# Tuning a minibinder against antibiotic biosynthesis monooxygenase

The target is antibiotic biosynthesis monooxygenase from Bacteroidota.

Target sequence: MIERIVKLAIDPSSEEGAAFRDIFAQSRNRIASQPGCHGVHLLESEGHFFTYSMWDSEADLNAYRQSTLFGEVWPKTKALFYDKPQTWTCLKTDSSKV

Starting binder: SLAEAYRRIEEAESLIDILEHGRLSDAEFMAVSKRTLATLSSLERIDDQAIQDRVEDLMDKADDLNAAFHEAVKRRQ

Modelled complex:
Amino acid sequence: MIERIVKLAIDPSSEEGAAFRDIFAQSRNRIASQPGCHGVHLLESEGHFFTYSMWDSEADLNAYRQSTLFGEVWPKTKALFYDKPQTWTCLKTDSSKV
Amino acid sequence: SLAEAYRRIEEAESLIDILEHGRLSDAEFMAVSKRTLATLSSLERIDDQAIQDRVEDLMDKADDLNAAFHEAVKRRQ
Repeated sequence: MIERIVKLAIDPSSEEGAAFRDIFAQSRNRIASQPGCHGVHLLESEGHFFTYSMWDSEADLNAYRQSTLFGEVWPKTKALFYDKPQTWTCLKTDSSKV
Repeated sequence: SLAEAYRRIEEAESLIDILEHGRLSDAEFMAVSKRTLATLSSLERIDDQAIQDRVEDLMDKADDLNAAFHEAVKRRQ
């Protein structure tokens, strides 16, 4: 299982932040329904958002990146950035049992 | 190795050029795009900032090309 973390350069207190909350709210359940997806989460911090998502494999994540849903959502999201996003794709090697 | 990483970057660059300028069927586009993403994904864990900057740029291009492809397919329907 892999975890994808994205730091989005969108200020949560801005108009762009409100627009991104709407985009996430409209897309989250469709993203979570993608093959191999185990969920997608929105986190806020000072001056930026994070998203994280869990996937069975990199192949499933990349299949999502090729999807019509991604092609619809990502360009709208990119339009809101004040800077380049940062991304991490990590192997999940351990977790608590909850 | 860094040498292997740069060879894979060159491969991804060639694949992106094919996506951007090639005359591909829809199925061929999806296959080349899949290989492009797999190549770039294999580079994401390399601890080198210049490589990561280039991988991010190429991934962004691939994402844009995939989005444009889907819009073009939609317009043909």

All structures and binding outcomes here are inferred by computation, not measured.

## Design 1

Problem: The starting binder is the running best. What does L37I+D64E do to it?

Solution: Predicted binding is weaker, so neither replacement is kept. On binder helix 2, I37 rests against target N62 and Q66, as leucine does. On helix 3, E64 loses D64's salt bridge to target K78, and binder E44 also loses its hydrogen bond to target T89. These losses may outweigh new contacts between binder N66 and target Q66.

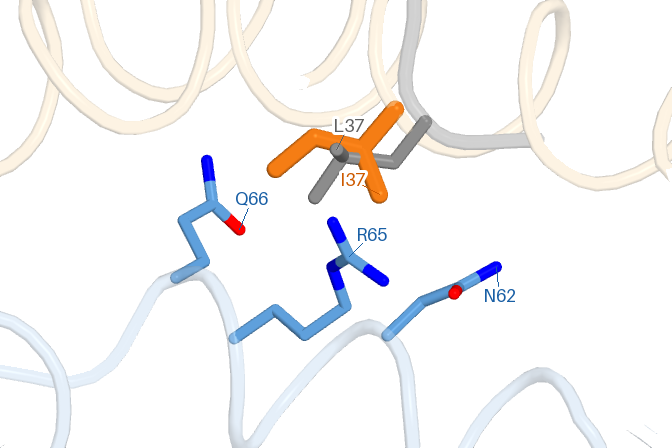
L37I, with the old side chain in gray, the new one in orange, and target N62, R65 and Q66 in blue. Only one of the repeated predictions is pictured each time, with dashes for its possible hydrogen bonds; the description keeps to bonds found in a majority of the models.

## Design 2

Problem: How does L37I+A62L+D63F compare with the running best?

Solution: It is predicted to weaken binding greatly and is dropped. On binder helix 3, A62 has no stable partner, while D63 pairs with target R65 and touches target F70. Phenylalanine cannot form that salt bridge, but the design has no reliable placement, leaving the cause open.

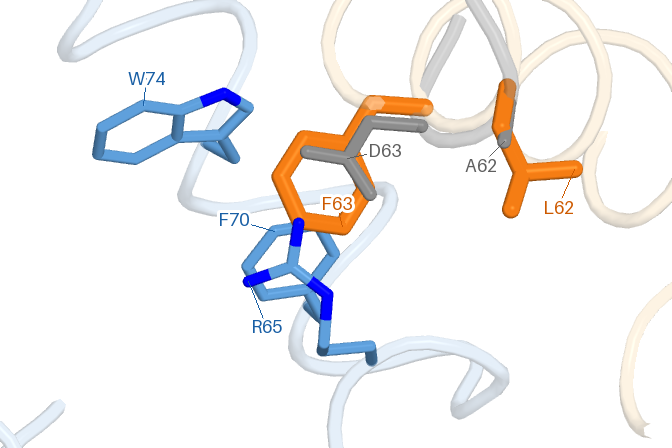
D63F and A62L, laid onto the earlier pose, with target R65, F70 and W74.

## Design 3

Problem: What should we expect from M30K+L37Y?

Solution: Predicted binding is much weaker, and the running best stands. Binder M30 and L37 both lean on target Q66 from helix 2. Adding a charge and a bulky ring may disturb that packing, though the new arrangement is uncertain.

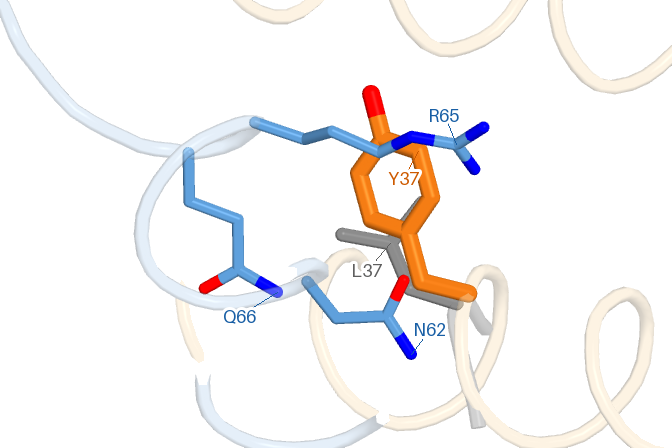
L37Y beside target N62, R65 and Q66.

## Design 4

Problem: Do the amides of K34Q+L37N help or hurt?

Solution: They are predicted to weaken binding sharply and are discarded. Binder K34 only grazes target Q66, whereas L37 lies against target N62 and Q66. Losing leucine's nonpolar surface is a plausible cost, but no trustworthy pose confirms it.

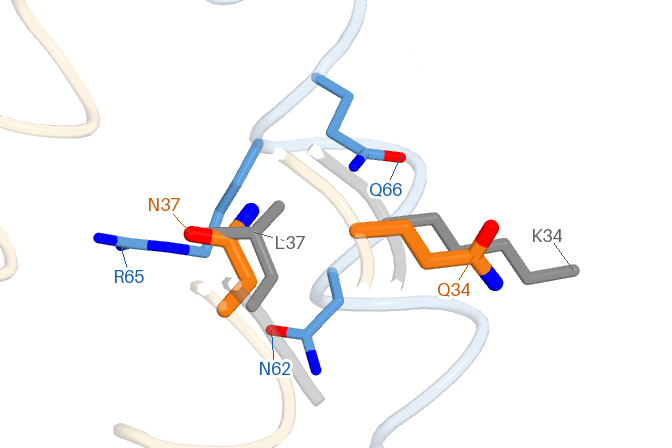
L37N and K34Q near target N62, R65 and Q66.

## Design 5

Problem: Where does R45L+D63Q+D64E take the binder?

Solution: To much weaker predicted binding, so nothing carries forward. In the binder's loop, L45 touches target T89, C90 and L91 but gives up arginine's salt bridge to target E58. Binder Q63 still meets target F70 without bridging to R65, and binder E64 keeps the bridge to target K78. New contacts elsewhere, including binder E44 with target R65, apparently do not compensate.

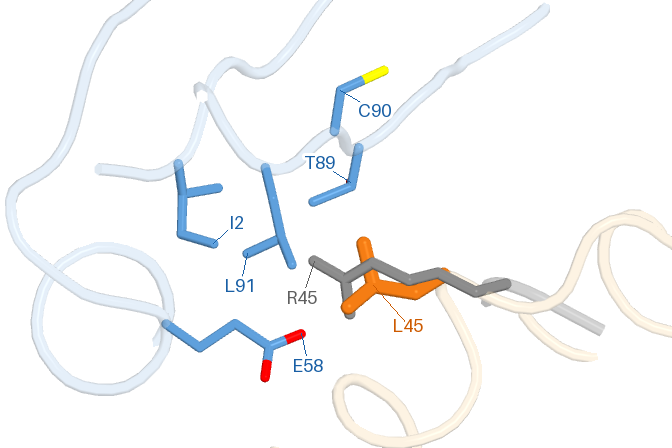
R45L among target E58, T89, C90 and L91.

## Design 6

Problem: What follows from M30Q+E44Y+D60K?

Solution: Predicted binding is far weaker, and the set is rejected. The binder cannot be placed with confidence, but the charges suggest a reason. Y44 cannot keep E44's salt bridge to target R4, and K60 puts a positive charge where D60 pairs with target K78. Q30 also replaces a methionine that touches target Q66.

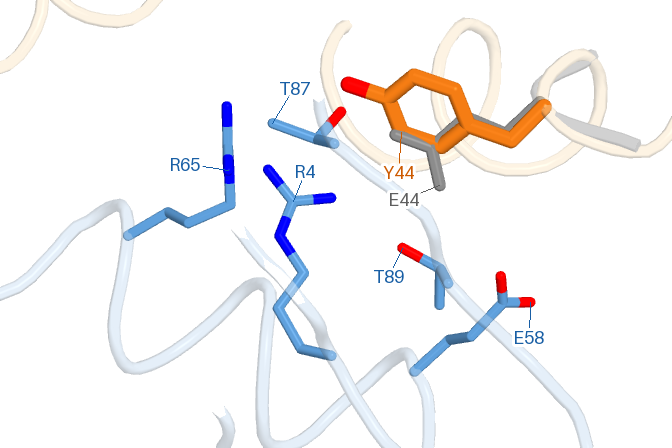
E44Y, laid onto the earlier pose, with target R4, E58, R65 and T89.

## Design 7

Problem: Is L37R+H70F a change worth keeping?

Solution: No, it is predicted to weaken binding severely. Binder H70, on helix 3, hydrogen-bonds to the backbone of target Q66, which phenylalanine's ring cannot do. R37 meanwhile brings charge to leucine's place against target N62 and Q66. Either could explain why no clear binding mode emerges.

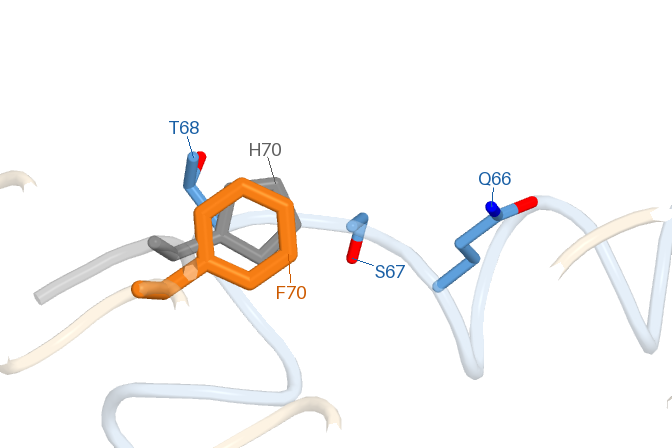
H70F beside target Q66, S67 and T68.

## Design 8

Problem: How does the binder respond to D63W+H70N?

Solution: Predicted binding is much weaker, so both are dropped. Tryptophan adds bulk and removes the charge that pairs with target R65, while asparagine may cover target Q66, S67 and T68 less well than histidine. The modelled geometry is too doubtful to separate these effects.

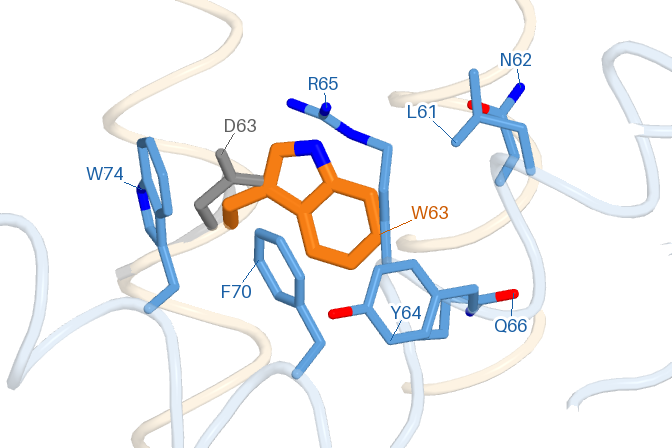
D63W, laid onto the earlier pose, with target R65, F70 and W74.

## Design 9

Problem: What happens when two alanines grow, in A38K+A67W?

Solution: The pair is predicted to weaken binding greatly and is set aside. Binder A38 only brushes target N62, but A67 sits against target G71. Alanine facing glycine lets helices approach closely, so tryptophan may not fit, although there is no dependable pose to check.

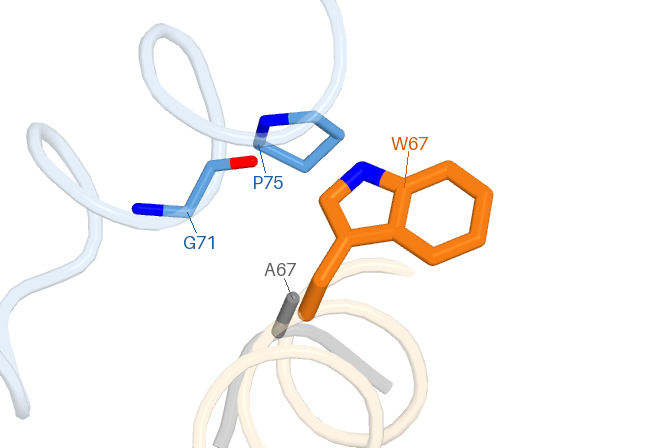
A67W opposite target G71 and P75.

## Design 10

Problem: Which way does M30K+D63Y+H70Y move the prediction?

Solution: Predicted binding is far weaker, leaving the running best unchanged. Binder M30 and H70 both contact target Q66, and binder D63 bridges to neighbouring target R65. Disturbing this whole patch at once may be why the binder finds no settled position.

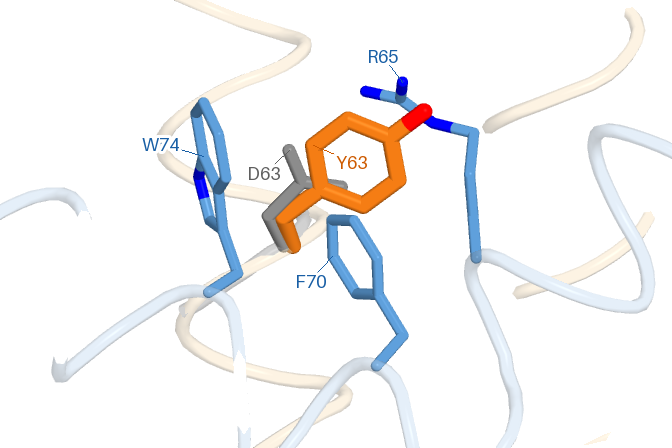
D63Y, laid onto the earlier pose, with target R65, F70 and W74.

## Design 11

Problem: How does L37I+D63F+N66Q fare?

Solution: It is predicted to weaken binding sharply and is not kept. Binder N66 only skims target R65 and Q66, and the new contacts cannot be read reliably. As in Design 2, a branched isoleucine near target N62 accompanies removal of the acid facing target R65, so no single replacement can be blamed.

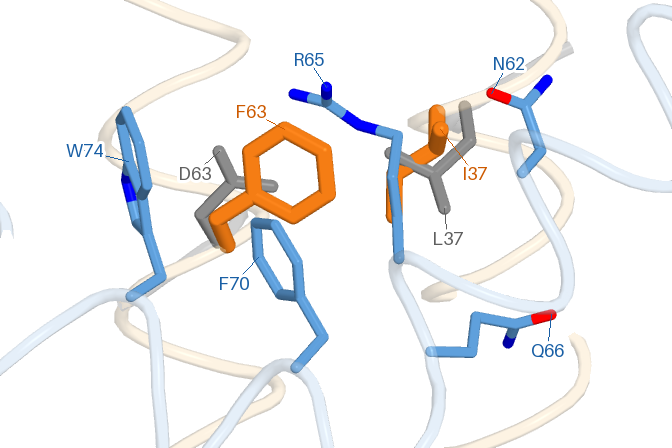
D63F and L37I, laid onto the earlier pose, with target N62, R65, Q66, F70 and W74.

## Design 12

Problem: What is the effect of K34F+R45L+H70R?

Solution: Predicted binding is much weaker, and all three are discarded. Binder K34 has little contact to lose, but L45 cannot form R45's salt bridge to target E58. A long arginine may also fit poorly where binder H70 meets target Q66, S67 and T68. With the placement unresolved, these remain guesses.

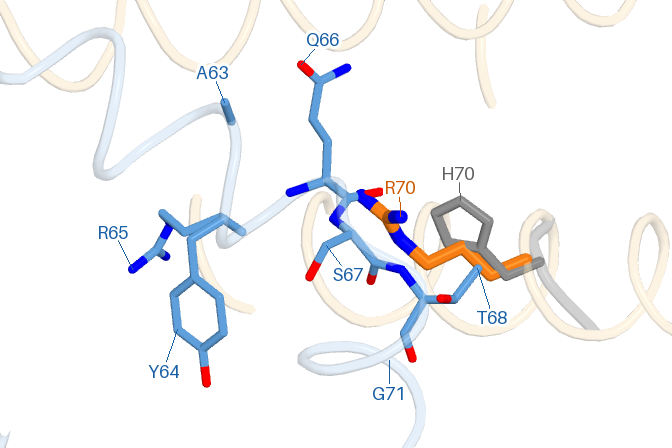
H70R, laid onto the earlier pose, with target Q66, S67, T68 and G71.

## Design 13

Problem: Does S41N+M59A displace the running best?

Solution: No, predicted binding is weaker. On binder helix 2, N41 keeps serine's hydrogen bond to target N62 and adds others to target E58 and R65. On helix 3, A59 hardly reaches target R65, which methionine lies against. Extra hydrogen bonds need not pay, since polar groups must shed water to form them, and lost packing may add to the cost.

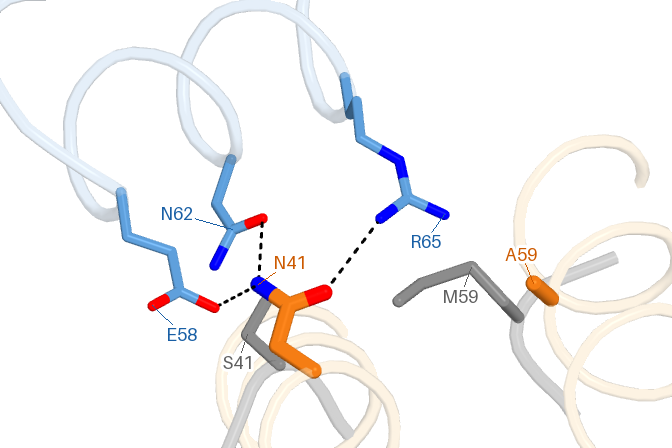
S41N and M59A with target E58, N62 and R65.

## Design 14

Problem: What do we get from L37T+A38E+H70F?

Solution: Far weaker predicted binding, so the set is dropped. Threonine offers target N62 and Q66 less nonpolar surface, binder E38 adds charge near target N62, and F70 cannot make histidine's hydrogen bond to target Q66. Any of these might contribute, as no convincing complex is modelled.

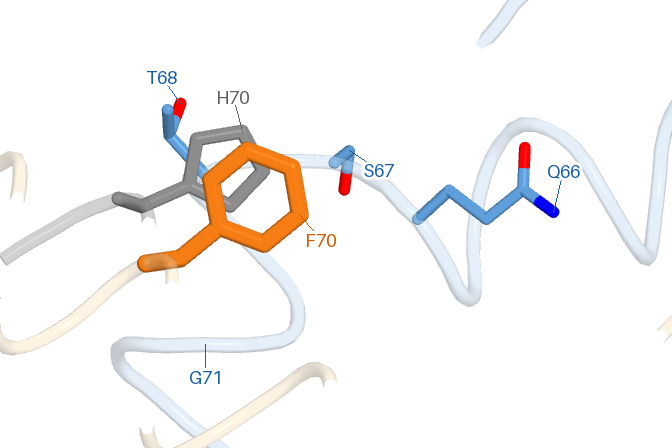
H70F near target Q66, S67, T68 and G71.

## Design 15

Problem: One side chain grows and another shrinks in L37Y+M59V. What is the result?

Solution: The pair is predicted to weaken binding greatly and is rejected. Tyrosine may crowd target N62 and Q66, while valine may fall short of methionine's contact with target R65. The binder's position is too uncertain to tell.

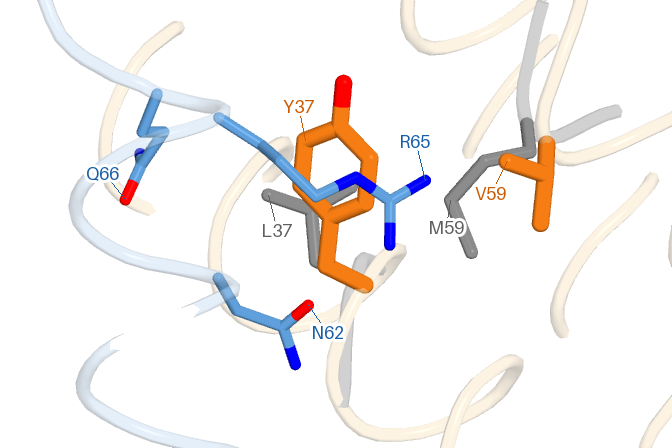
L37Y and M59V with target N62, R65 and Q66.

## Design 16

Problem: How does R45K+D60Q compare?

Solution: Predicted binding is weaker, and the starting binder remains the running best. K45 preserves the salt bridge to target E58 but loses arginine's contact with target L91. Q60 exchanges the bridge to target K78 for contact with target P85. The gains seem too small to cover the losses.

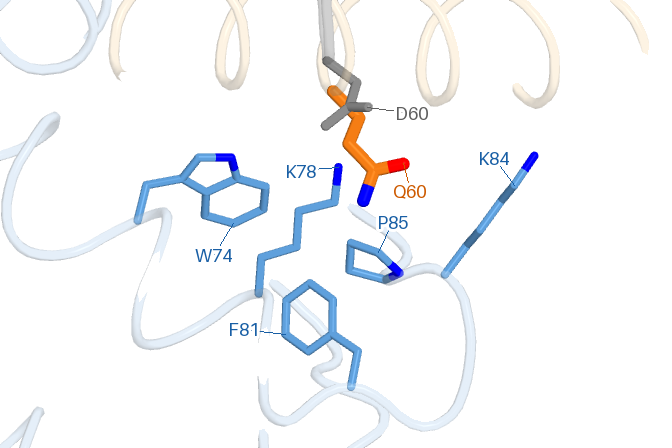
D60Q among target W74, K78, K84 and P85.

## Design 17

Problem: What does K34E+E56Q+D60L do?

Solution: It is predicted to strengthen binding, and all three replacements enter the running best. Binder L60 gives up the salt bridge to target K78 and settles against target W74 and P85, whose rings suit a nonpolar side chain. Also on helix 3, Q56 hydrogen-bonds to the backbone and side chain of target T87, where E56 has no lasting contact. E34, like lysine, only grazes target Q66.

Binder D63 and D64 also gain contacts with target W74. Better coverage of that tryptophan is a plausible explanation, though no replacement is tested alone.

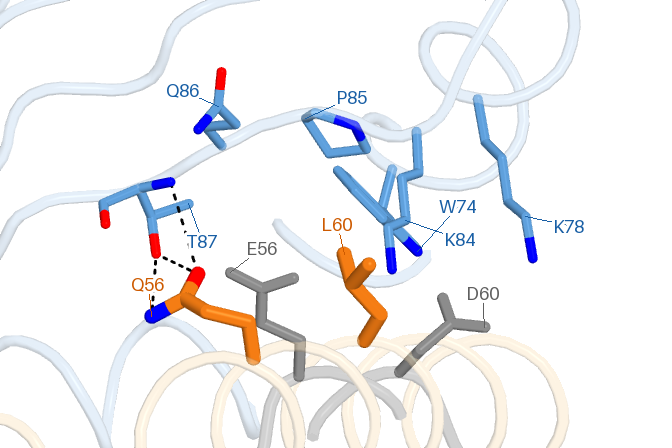
D60L and E56Q with target W74, K78, P85 and T87.

## Design 18

Problem: On this new running best, what does L60I+D63F do?

Solution: Predicted binding is stronger, and both carry forward. Binder I60 stays on target W74 and touches target K84 instead of P85. F63 trades aspartate's salt bridge for packing against target R65 while still meeting target F70 and W74. Binder E44 now bridges to target R65, although binder R45 loses its bridge to target E58.

D63F also appears in Designs 2 and 11, so context matters. The ring may benefit from a nonpolar neighbour at binder position 60, or from keeping L37.

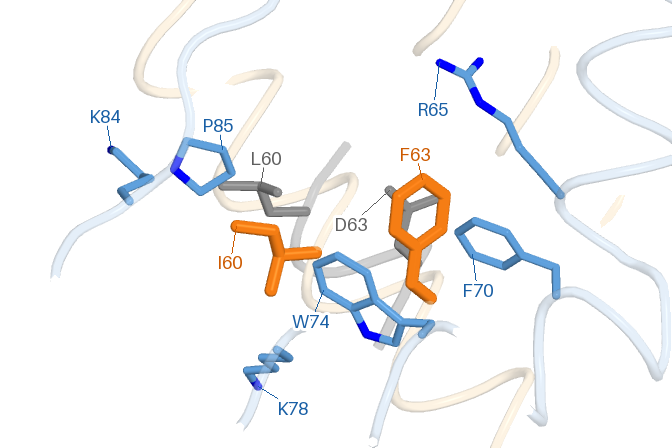
D63F and L60I with target R65, F70, W74, K84 and P85.

## Design 19

Problem: How does the running best respond to L37S+D57W?

Solution: Predicted binding is much weaker, so neither is kept. Serine is probably too small to reproduce leucine's packing against target N62, R65 and Q66. On binder helix 3, tryptophan cannot keep D57's salt bridge to target K84. No reliable pose shows which matters more.

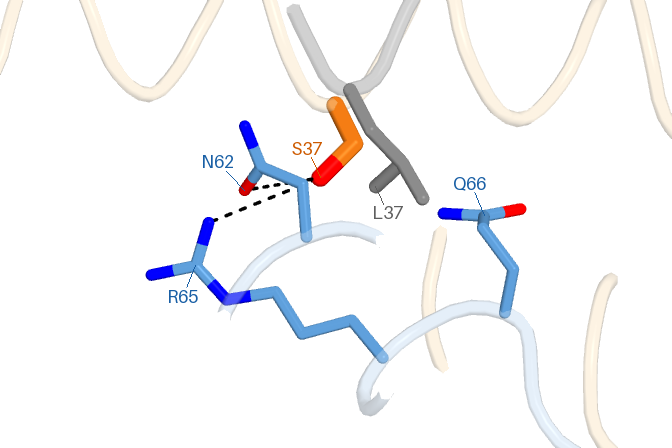
L37S beside target N62, R65 and Q66.

## What the target wants

The overall best is Design 18, carrying K34E+E56Q+D60I+D63F, and its predicted binding is far stronger than the starting binder's.

Final sequence: SLAEAYRRIEEAESLIDILEHGRLSDAEFMAVSERTLATLSSLERIDDQAIQDRVQDLMIKAFDLNAAFHEAVKRRQ

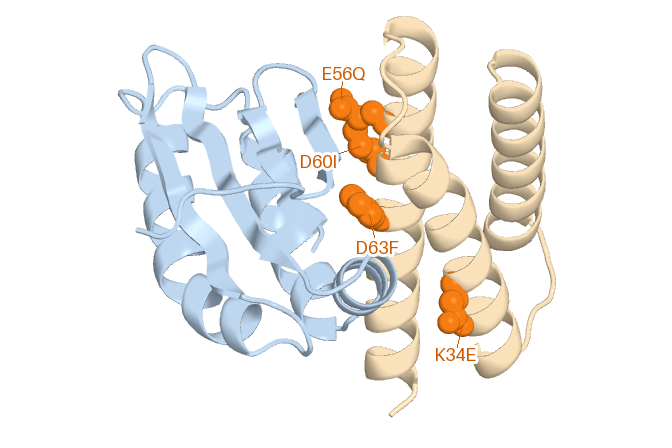
The whole final complex, with the target pale blue, the binder pale orange, and side chains that differ from the start as orange spheres.

The predictions favor a nonpolar patch on binder helix 3: isoleucine or leucine at 60 against target W74 and, together with I60, phenylalanine at 63 against target R65, F70 and W74. Around it, they favor keeping acids opposite the target's positive charges, with binder E44 facing R4 and R65, D57 facing K84, and D64 facing K78. The case for binder E34 and Q56 is less clear, as neither holds a steady contact in the final complex.

They also favor retaining binder L37 against target N62, R65 and Q66, with binder M30, S33 and H70 around target Q66. The binder's small, polar S41 hydrogen-bonds to target E58 and N62, its long R45 reaches target T89 and L91, and its compact A67 fits against target G71 and P75.

The changes to avoid are replacing binder L37 or H70, adding bulk at 67, placing a positive charge at 60, and exchanging the acids at 44 or 57 for aromatic rings. Each accompanies weaker predicted binding, though always alongside other replacements.